# Designing a minibinder against a START domain-containing protein

The target is a START domain-containing protein from Vibrionaceae.

Target sequence: MNKPLCSLALSALIVSAHSLASSNLYWQFEGDSEGISVYSREHTDGLVEIKTQMFTPTSYGAFLTLLEDSENVPNWVDNVSSSRVLNQLSPTENIVYTQFSAPWPAKDRDMVTYSRYTQDELGFTLTITDAPPATFPLQEGYIRIESVNAQWQLQKLTSGTTLIEYTAFADPGGALPNWLINKLAKESARKTFENLKAQLPRYQAFQHPNVEESPKQSAVLE

Starting binder sequence: MKSKLEIAKEIMKEFEEFEEEDFDNDKKLYELYEKFYDIIGGIDVLEISEESIKKYSRSKKKRLYNFLKNLLKEYIEYLEEEQ

Predicted structure:
Amino acid sequence: MNKPLCSLALSALIVSAHSLASSNLYWQFEGDSEGISVYSREHTDGLVEIKTQMFTPTSYGAFLTLLEDSENVPNWVDNVSSSRVLNQLSPTENIVYTQFSAPWPAKDRDMVTYSRYTQDELGFTLTITDAPPATFPLQEGYIRIESVNAQWQLQKLTSGTTLIEYTAFADPGGALPNWLINKLAKESARKTFENLKAQLPRYQAFQHPNVEESPKQSAVLE
Amino acid sequence: MKSKLEIAKEIMKEFEEFEEEDFDNDKKLYELYEKFYDIIGGIDVLEISEESIKKYSRSKKKRLYNFLKNLLKEYIEYLEEEQ
Repeated sequence: MNKPLCSLALSALIVSAHSLASSNLYWQFEGDSEGISVYSREHTDGLVEIKTQMFTPTSYGAFLTLLEDSENVPNWVDNVSSSRVLNQLSPTENIVYTQFSAPWPAKDRDMVTYSRYTQDELGFTLTITDAPPATFPLQEGYIRIESVNAQWQLQKLTSGTTLIEYTAFADPGGALPNWLINKLAKESARKTFENLKAQLPRYQAFQHPNVEESPKQSAVLE
Repeated sequence: MKSKLEIAKEIMKEFEEFEEEDFDNDKKLYELYEKFYDIIGGIDVLEISEESIKKYSRSKKKRLYNFLKNLLKEYIEYLEEEQ
């Protein structure tokens, strides 16, 4: 019995990106609140990529265990109503189905994502992309988000804190105006990070078998 | 020629002038929705028509009104920052 789960979501009102234009190279600072910094950069279609950062005492194992606690995902990821693993492809790869609630009368959204995590001497990386279209059938009452590109990057620092960085490009497609998409993406990212910061202490005592907390760079002679 | 911001603010005044008794006037609520839709652009909402509004409870009409008003307020704030 091994069900490493990785559940990750963005706001229910996020997203599809089809134009791969990375026309800008500059992150624009959007603000800092209580140690959570938000940045954006514009794509050619007028949509933004969001980067959110914070420094907090945590471990890679605590973070990964939190992500794998699928029943708790709705309590910290903004607008998520449910999340579940459809298929565990390997110890570090899975397919996840996520549903988002929107306030009535706006329509709910869902997504099907492929997740993979890796670790090296520089840190822990989790990448998330939309899964192939045939992976899970369309669900009545939901607008299927068809473009997802997101990344978690964690890096432990010598101070005992961890840098947590989340980068996401979000395009819901459909009939939402860009100004609203961009606003909701920024707000959802900030709210998710506030909740993440509050949730992480619950997992601090856990160790995860698939990650190493302090990789040694080289052997030294005694 | 009025800017989008001026038009949005005029529509907000119509929302602010909407009284509790106006929730008995389905056409007036639908007209607010139409003005909102025209200025903000398309939003993926459930189909809303005068006929559907007639079927809503008073509570549901208030939920619609509050949703539209709050989103228009957000749009006005966006337009103010952009200029």

All structures and outcomes here are computed predictions, and none has been tested by experiment.

1. What do I43Y and D44S do in the binder's loop? Predicted binding is weaker. Tyr43 lies more fully against target Ala175, Leu176 and Pro177 than isoleucine did, but Ser44 loses aspartate's salt bridge to target Arg109 and its hydrogen bonds to the backbone of Lys107 and Ala175. Those losses probably outweigh the added packing.

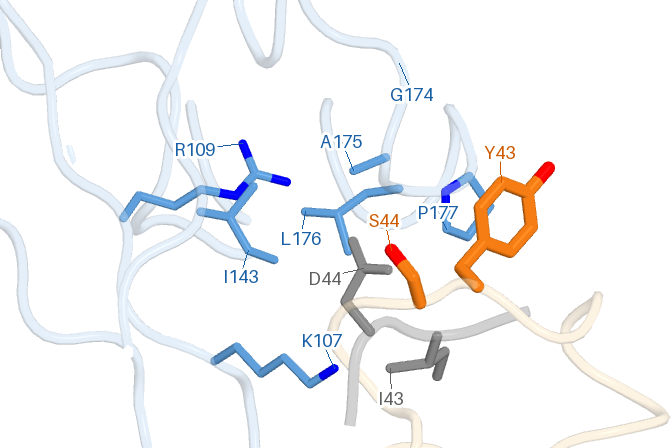
D44S and I43Y near target Lys107, Arg109 and Ala175 to Pro177, with old side chains gray, new ones orange and target residues blue. In every panel, a dashed line is a polar contact in that particular model; only those that persist from model to model count as bonds in the text.

2. How does the starting design fare with I40W, I48R and L71K? It ranks far worse and cannot be reliably placed on the target. The original side chains met target Trp179, Pro105 and Leu180, respectively. Charges may suit these nonpolar partners poorly, and tryptophan may be too bulky.

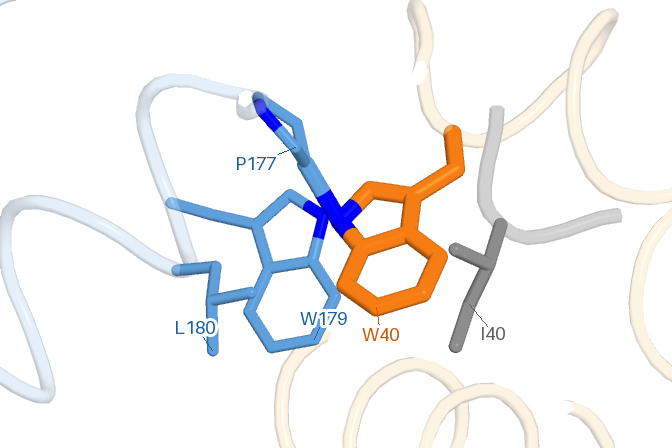
I40W beside target Pro177, Trp179 and Leu180.

3. What if D44S is paired with F67Y? This mutant is a far poorer predicted binder, with no dependable pose. Serine removes the charge that paired with target Arg109, while tyrosine adds a hydroxyl to the ring that touched target Pro105. Either could contribute.

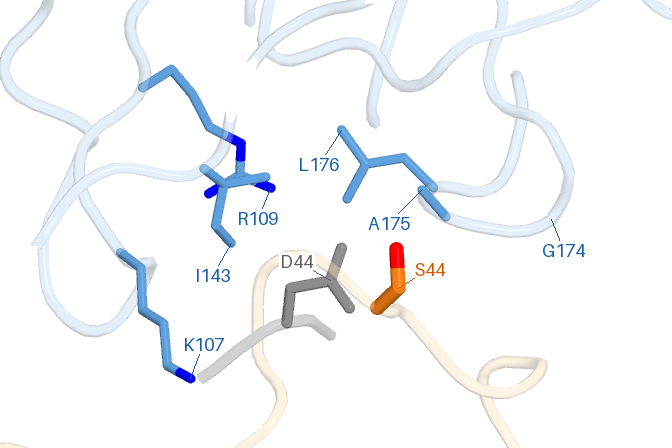
D44S with target Lys107, Arg109 and Ala175.

4. Do D44E, Y56E and F67Y help or hurt? Predicted binding is much weaker, and the binder's placement is uncertain. Glu44 keeps the charge but may be too long for aspartate's bonding geometry, while Glu56 replaces a ring that rested on target Trp104.

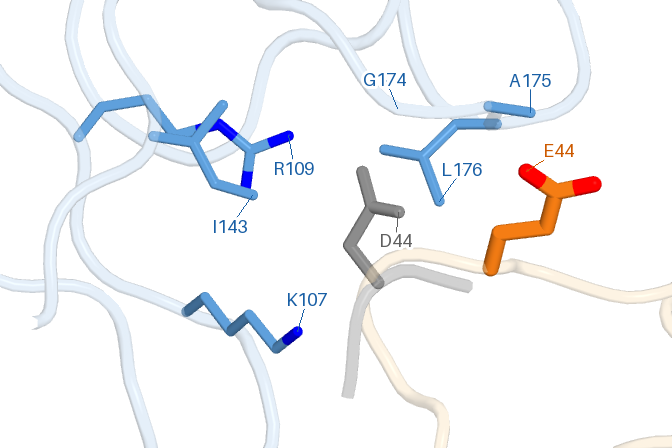
D44E with target Lys107, Arg109 and Ile143.

5. What comes of V45L and L64I? The mutant ranks about the same, so the starting design stays. Leu45 keeps target Pro105 and adds Leu8 and Leu176, and Ile64 still meets target Trp104. As the pose shifts, binder Phe67 gains Trp104, but binder Tyr56 and Lys60 lose it, so gains and losses may cancel.

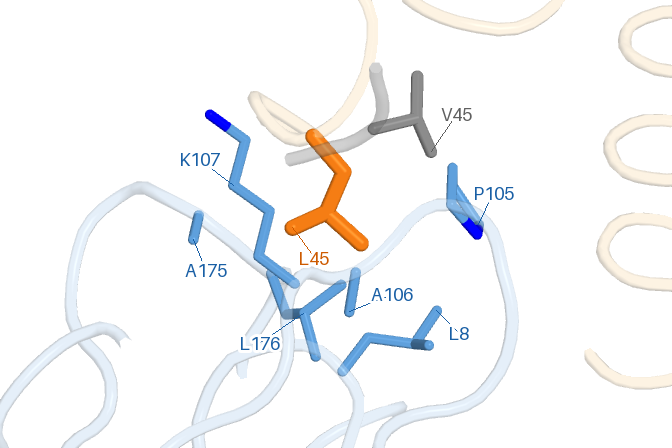
V45L among target Leu8, Pro105 and Leu176.

6. Where do G42P, V45T and Y56F take the design? It outperforms the start in silico and becomes the best design so far. Pro42 settles against target Ala175, which glycine only grazed, and may stiffen the loop. Thr45 gives up valine's contact with target Pro105, Phe56 stays on target Trp104, and binder Ile43 gains target Ala106. No substitution can be credited alone.

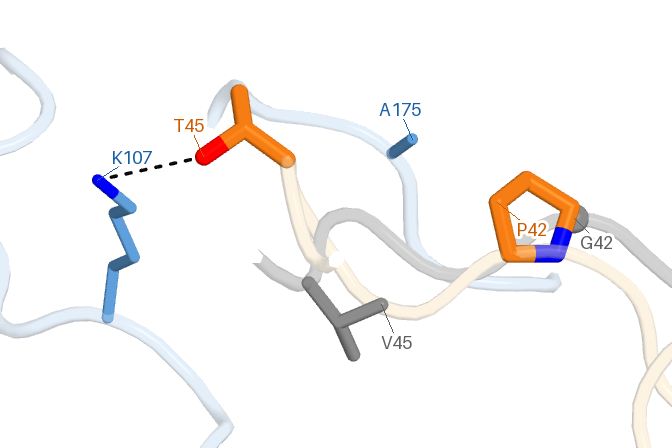
V45T and G42P near target Lys107 and Ala175, with the old binder overlaid on the new pose.

7. With those carried forward, what do Y33K, L46V and Y75D do? The mutant ranks worse. Val46 adds contact with target Trp104 and a backbone hydrogen bond to Pro105, while binder position 33 has no steady contact before or after. Asp75 hydrogen-bonds to target Trp179, but a small charged group may be a poor exchange for tyrosine's broad ring.

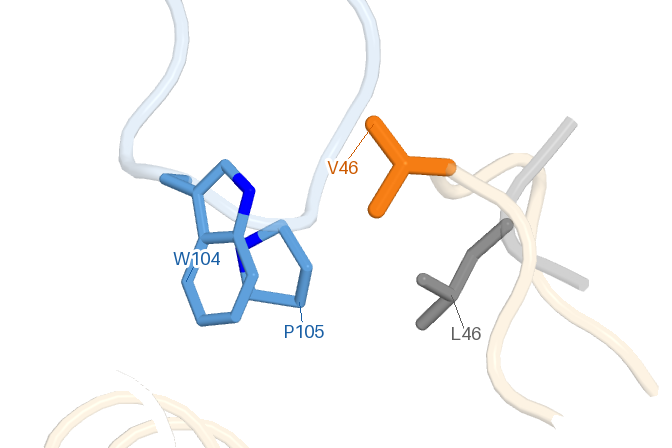
L46V beside target Trp104 and Pro105, with the old binder overlaid on the new pose.

8. How about L46F with F67Y? Predicted binding is essentially unchanged, and neither is kept. Phe46 trades leucine's packing against target Pro105 for Trp104 and Lys107, and bonds to the Pro105 backbone. Tyr67 keeps target Pro105 and adds Pro103 and Ala106. A wider footprint evidently need not improve the ranking.

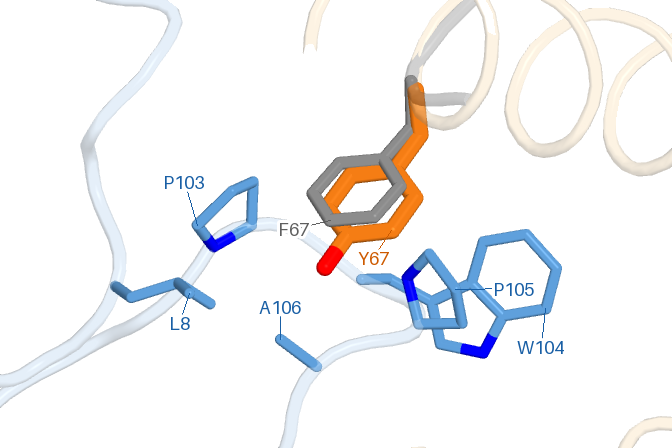
F67Y near target Pro103, Pro105 and Ala106, with the old binder overlaid on the new pose.

9. And if F67Y comes with I40L? This pair underperforms in silico. Leu40 engages target Trp179 more than isoleucine did, and the ring at binder position 67 moves from target Pro105 to Trp104. Binder Ile43 loses target Ala106 and Leu176, and binder Lys60 loses Trp104, a rearrangement that may account for the decline.

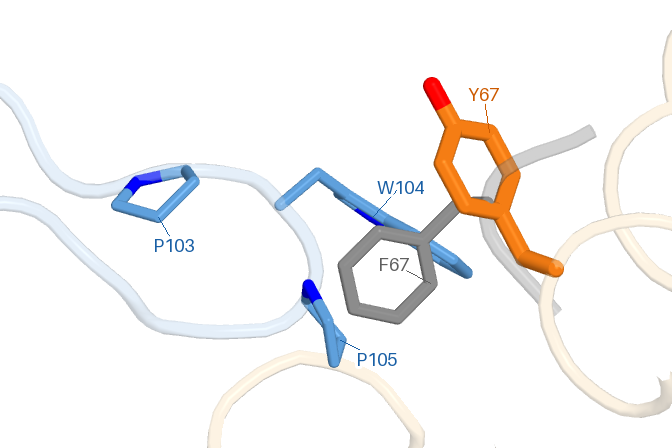
F67Y with target Pro103, Trp104 and Pro105.

10. What follows from D44Q and F56I? The mutant ranks far worse. Gln44 keeps a backbone hydrogen bond with target Ala175 but loses the Arg109 salt bridge and the bond to Lys107. Ile56 still touches target Trp104, though without a ring. Losing aspartate is the likelier cause, since every mutant replacing it has fallen behind.

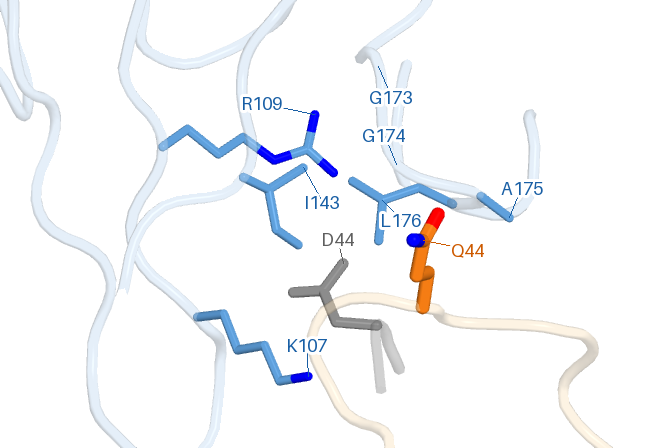
D44Q near target Lys107, Arg109 and Ala175.

11. What is the effect of F56M, L64M and Y75P? Predicted binding is far weaker, and no trustworthy pose emerges. Both methionines replace side chains that met target Trp104. Pro75 removes a ring from target Trp179 and, lacking a backbone amide hydrogen, may disrupt its own helix.

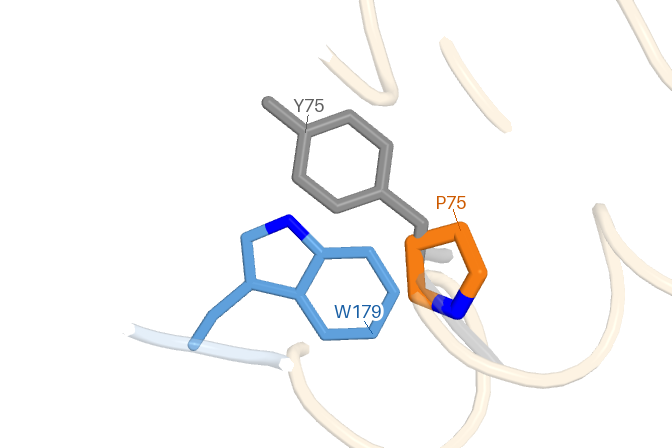
Y75P beside target Trp179.

12. Does K60D alone make a difference? It gives a poorer predicted binder. Lys60 lay against target Trp104, which Asp60 hardly reaches. Lysine's long chain and positive charge probably suit an electron-rich aromatic ring better than a short carboxylate does.

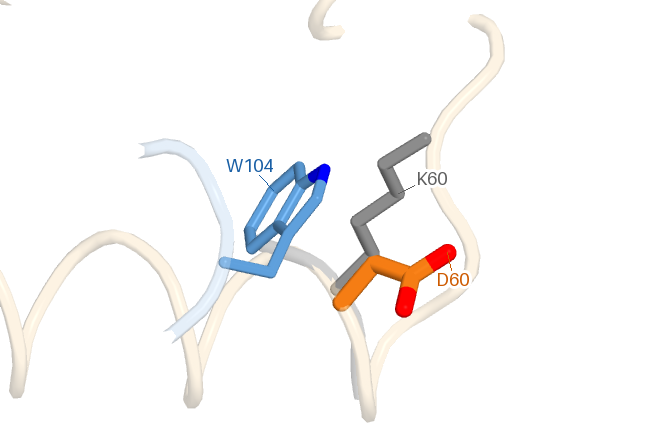
K60D beside target Trp104.

13. What does E74M do on its own? Predicted binding is stronger, making this the best design so far. Glu74 touched only target Lys183, whereas Met74 also reaches Trp179 and Leu184, suggesting that a flexible nonpolar chain fits this face of the target helix. Binder Glu77 gains a salt bridge to Lys183, though it also approaches the like charge of target Glu187.

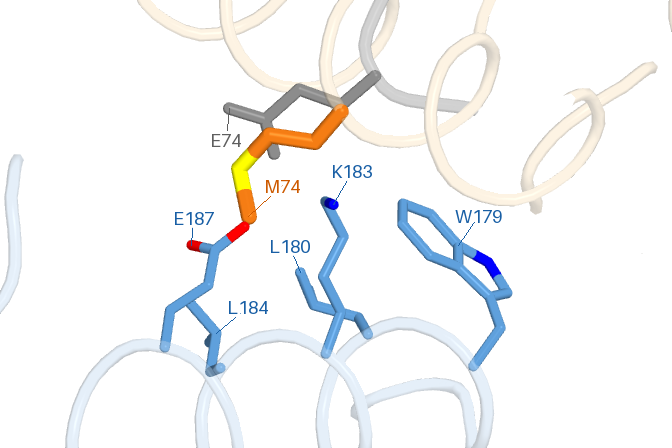
E74M with target Trp179, Lys183 and Leu184.

14. With Met74 in place, how do I40V and L46V fare? The mutant ranks better, and both substitutions are kept. The smaller Val40 retains target Trp179. Val46 keeps leucine's contact with target Pro105, adds a backbone hydrogen bond to it and reaches Trp104. It did the same in mutant 7, hinting that the other substitutions caused that setback, although L46V is never tested alone.

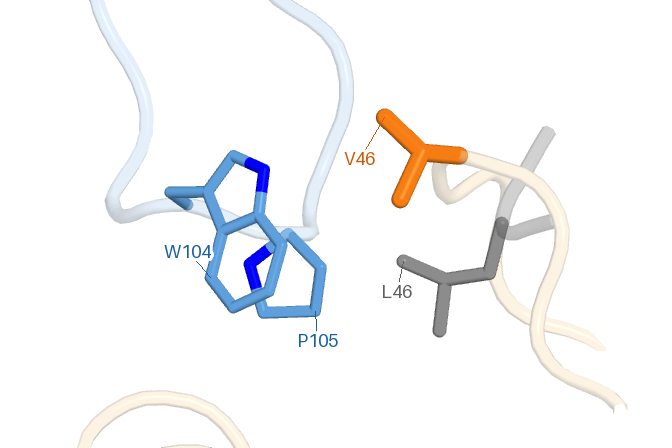
L46V with target Trp104 and Pro105, the old binder superimposed on the new pose.

15. What happens when I43F and E77Y are added? The result underperforms the best design so far in silico. Phe43 adds target Pro177 to isoleucine's partners, Leu176 and Leu180. However, Tyr77 loses the salt bridge to target Lys183 and finds no lasting contact, while binder Met74 loses target Leu184. These losses plausibly dominate.

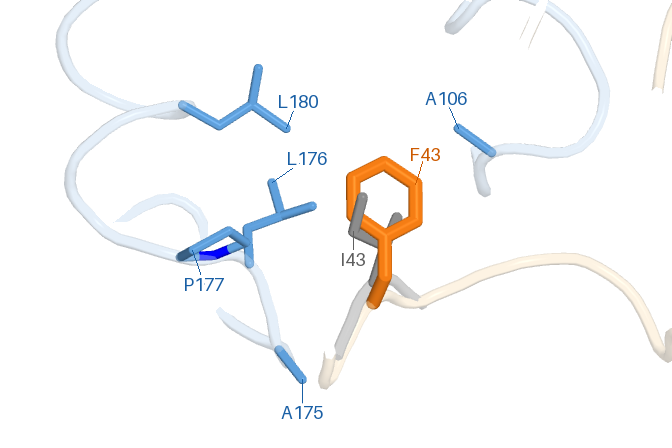
I43F among target Leu176, Pro177 and Leu180.

16. How does the design respond to V40L and R63F? It is a poorer predicted binder. Leu40 still meets target Trp179, and Phe63 meets target Trp104 as arginine did, so their own contacts do not explain the result. Nearby, binder Leu64 and Phe67 lose target Pro105 and Pro103, respectively, which may contribute.

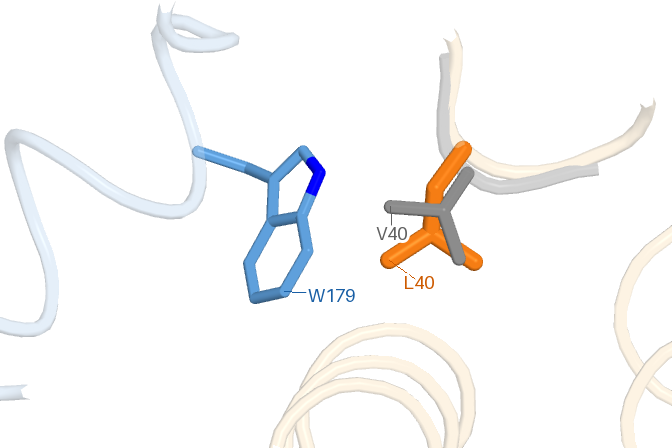
V40L beside target Trp179, with the old binder overlaid on the new pose.

The best design overall is mutant 14, carrying I40V, G42P, V45T, L46V, Y56F and E74M. It ranks far better than the start, and its interface is predicted with confidence.

Final binder sequence: MKSKLEIAKEIMKEFEEFEEEDFDNDKKLYELYEKFYDIVGPIDTVEISEESIKKFSRSKKKRLYNFLKNLLKMYIEYLEEEQ

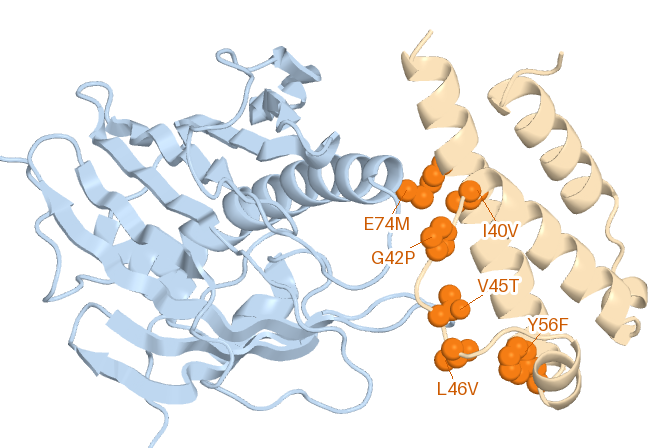
The whole final complex, with the target pale blue, the binder pale orange and side chains that differ from the start as orange spheres.

The predictions favor a binder loop anchored by Asp44, which pairs with target Arg109 and hydrogen-bonds to the backbone of Lys107 and Ala175. Around it, they favor compact Pro42, Thr45 and Val46, though these arrived alongside other substitutions. The target's Trp104 and Pro105 are best covered by rings and long or nonpolar chains, supplied by binder Phe56, Lys60, Arg63, Leu64 and Phe67.

Against the target helix from Trp179 to Leu184, the predictions favor a largely nonpolar face of binder Val40, Ile43, Leu71, Met74, Tyr75 and Tyr78, with Glu77 opposite target Lys183. Met74 and Lys60 have the most direct support, since each position was varied alone. Aspartate at binder position 60 is disfavored. So, on the evidence of combined substitutions, are replacing Asp44, Tyr75 or Glu77, putting leucine or tryptophan at position 40, and introducing charges at positions 48, 56 or 71.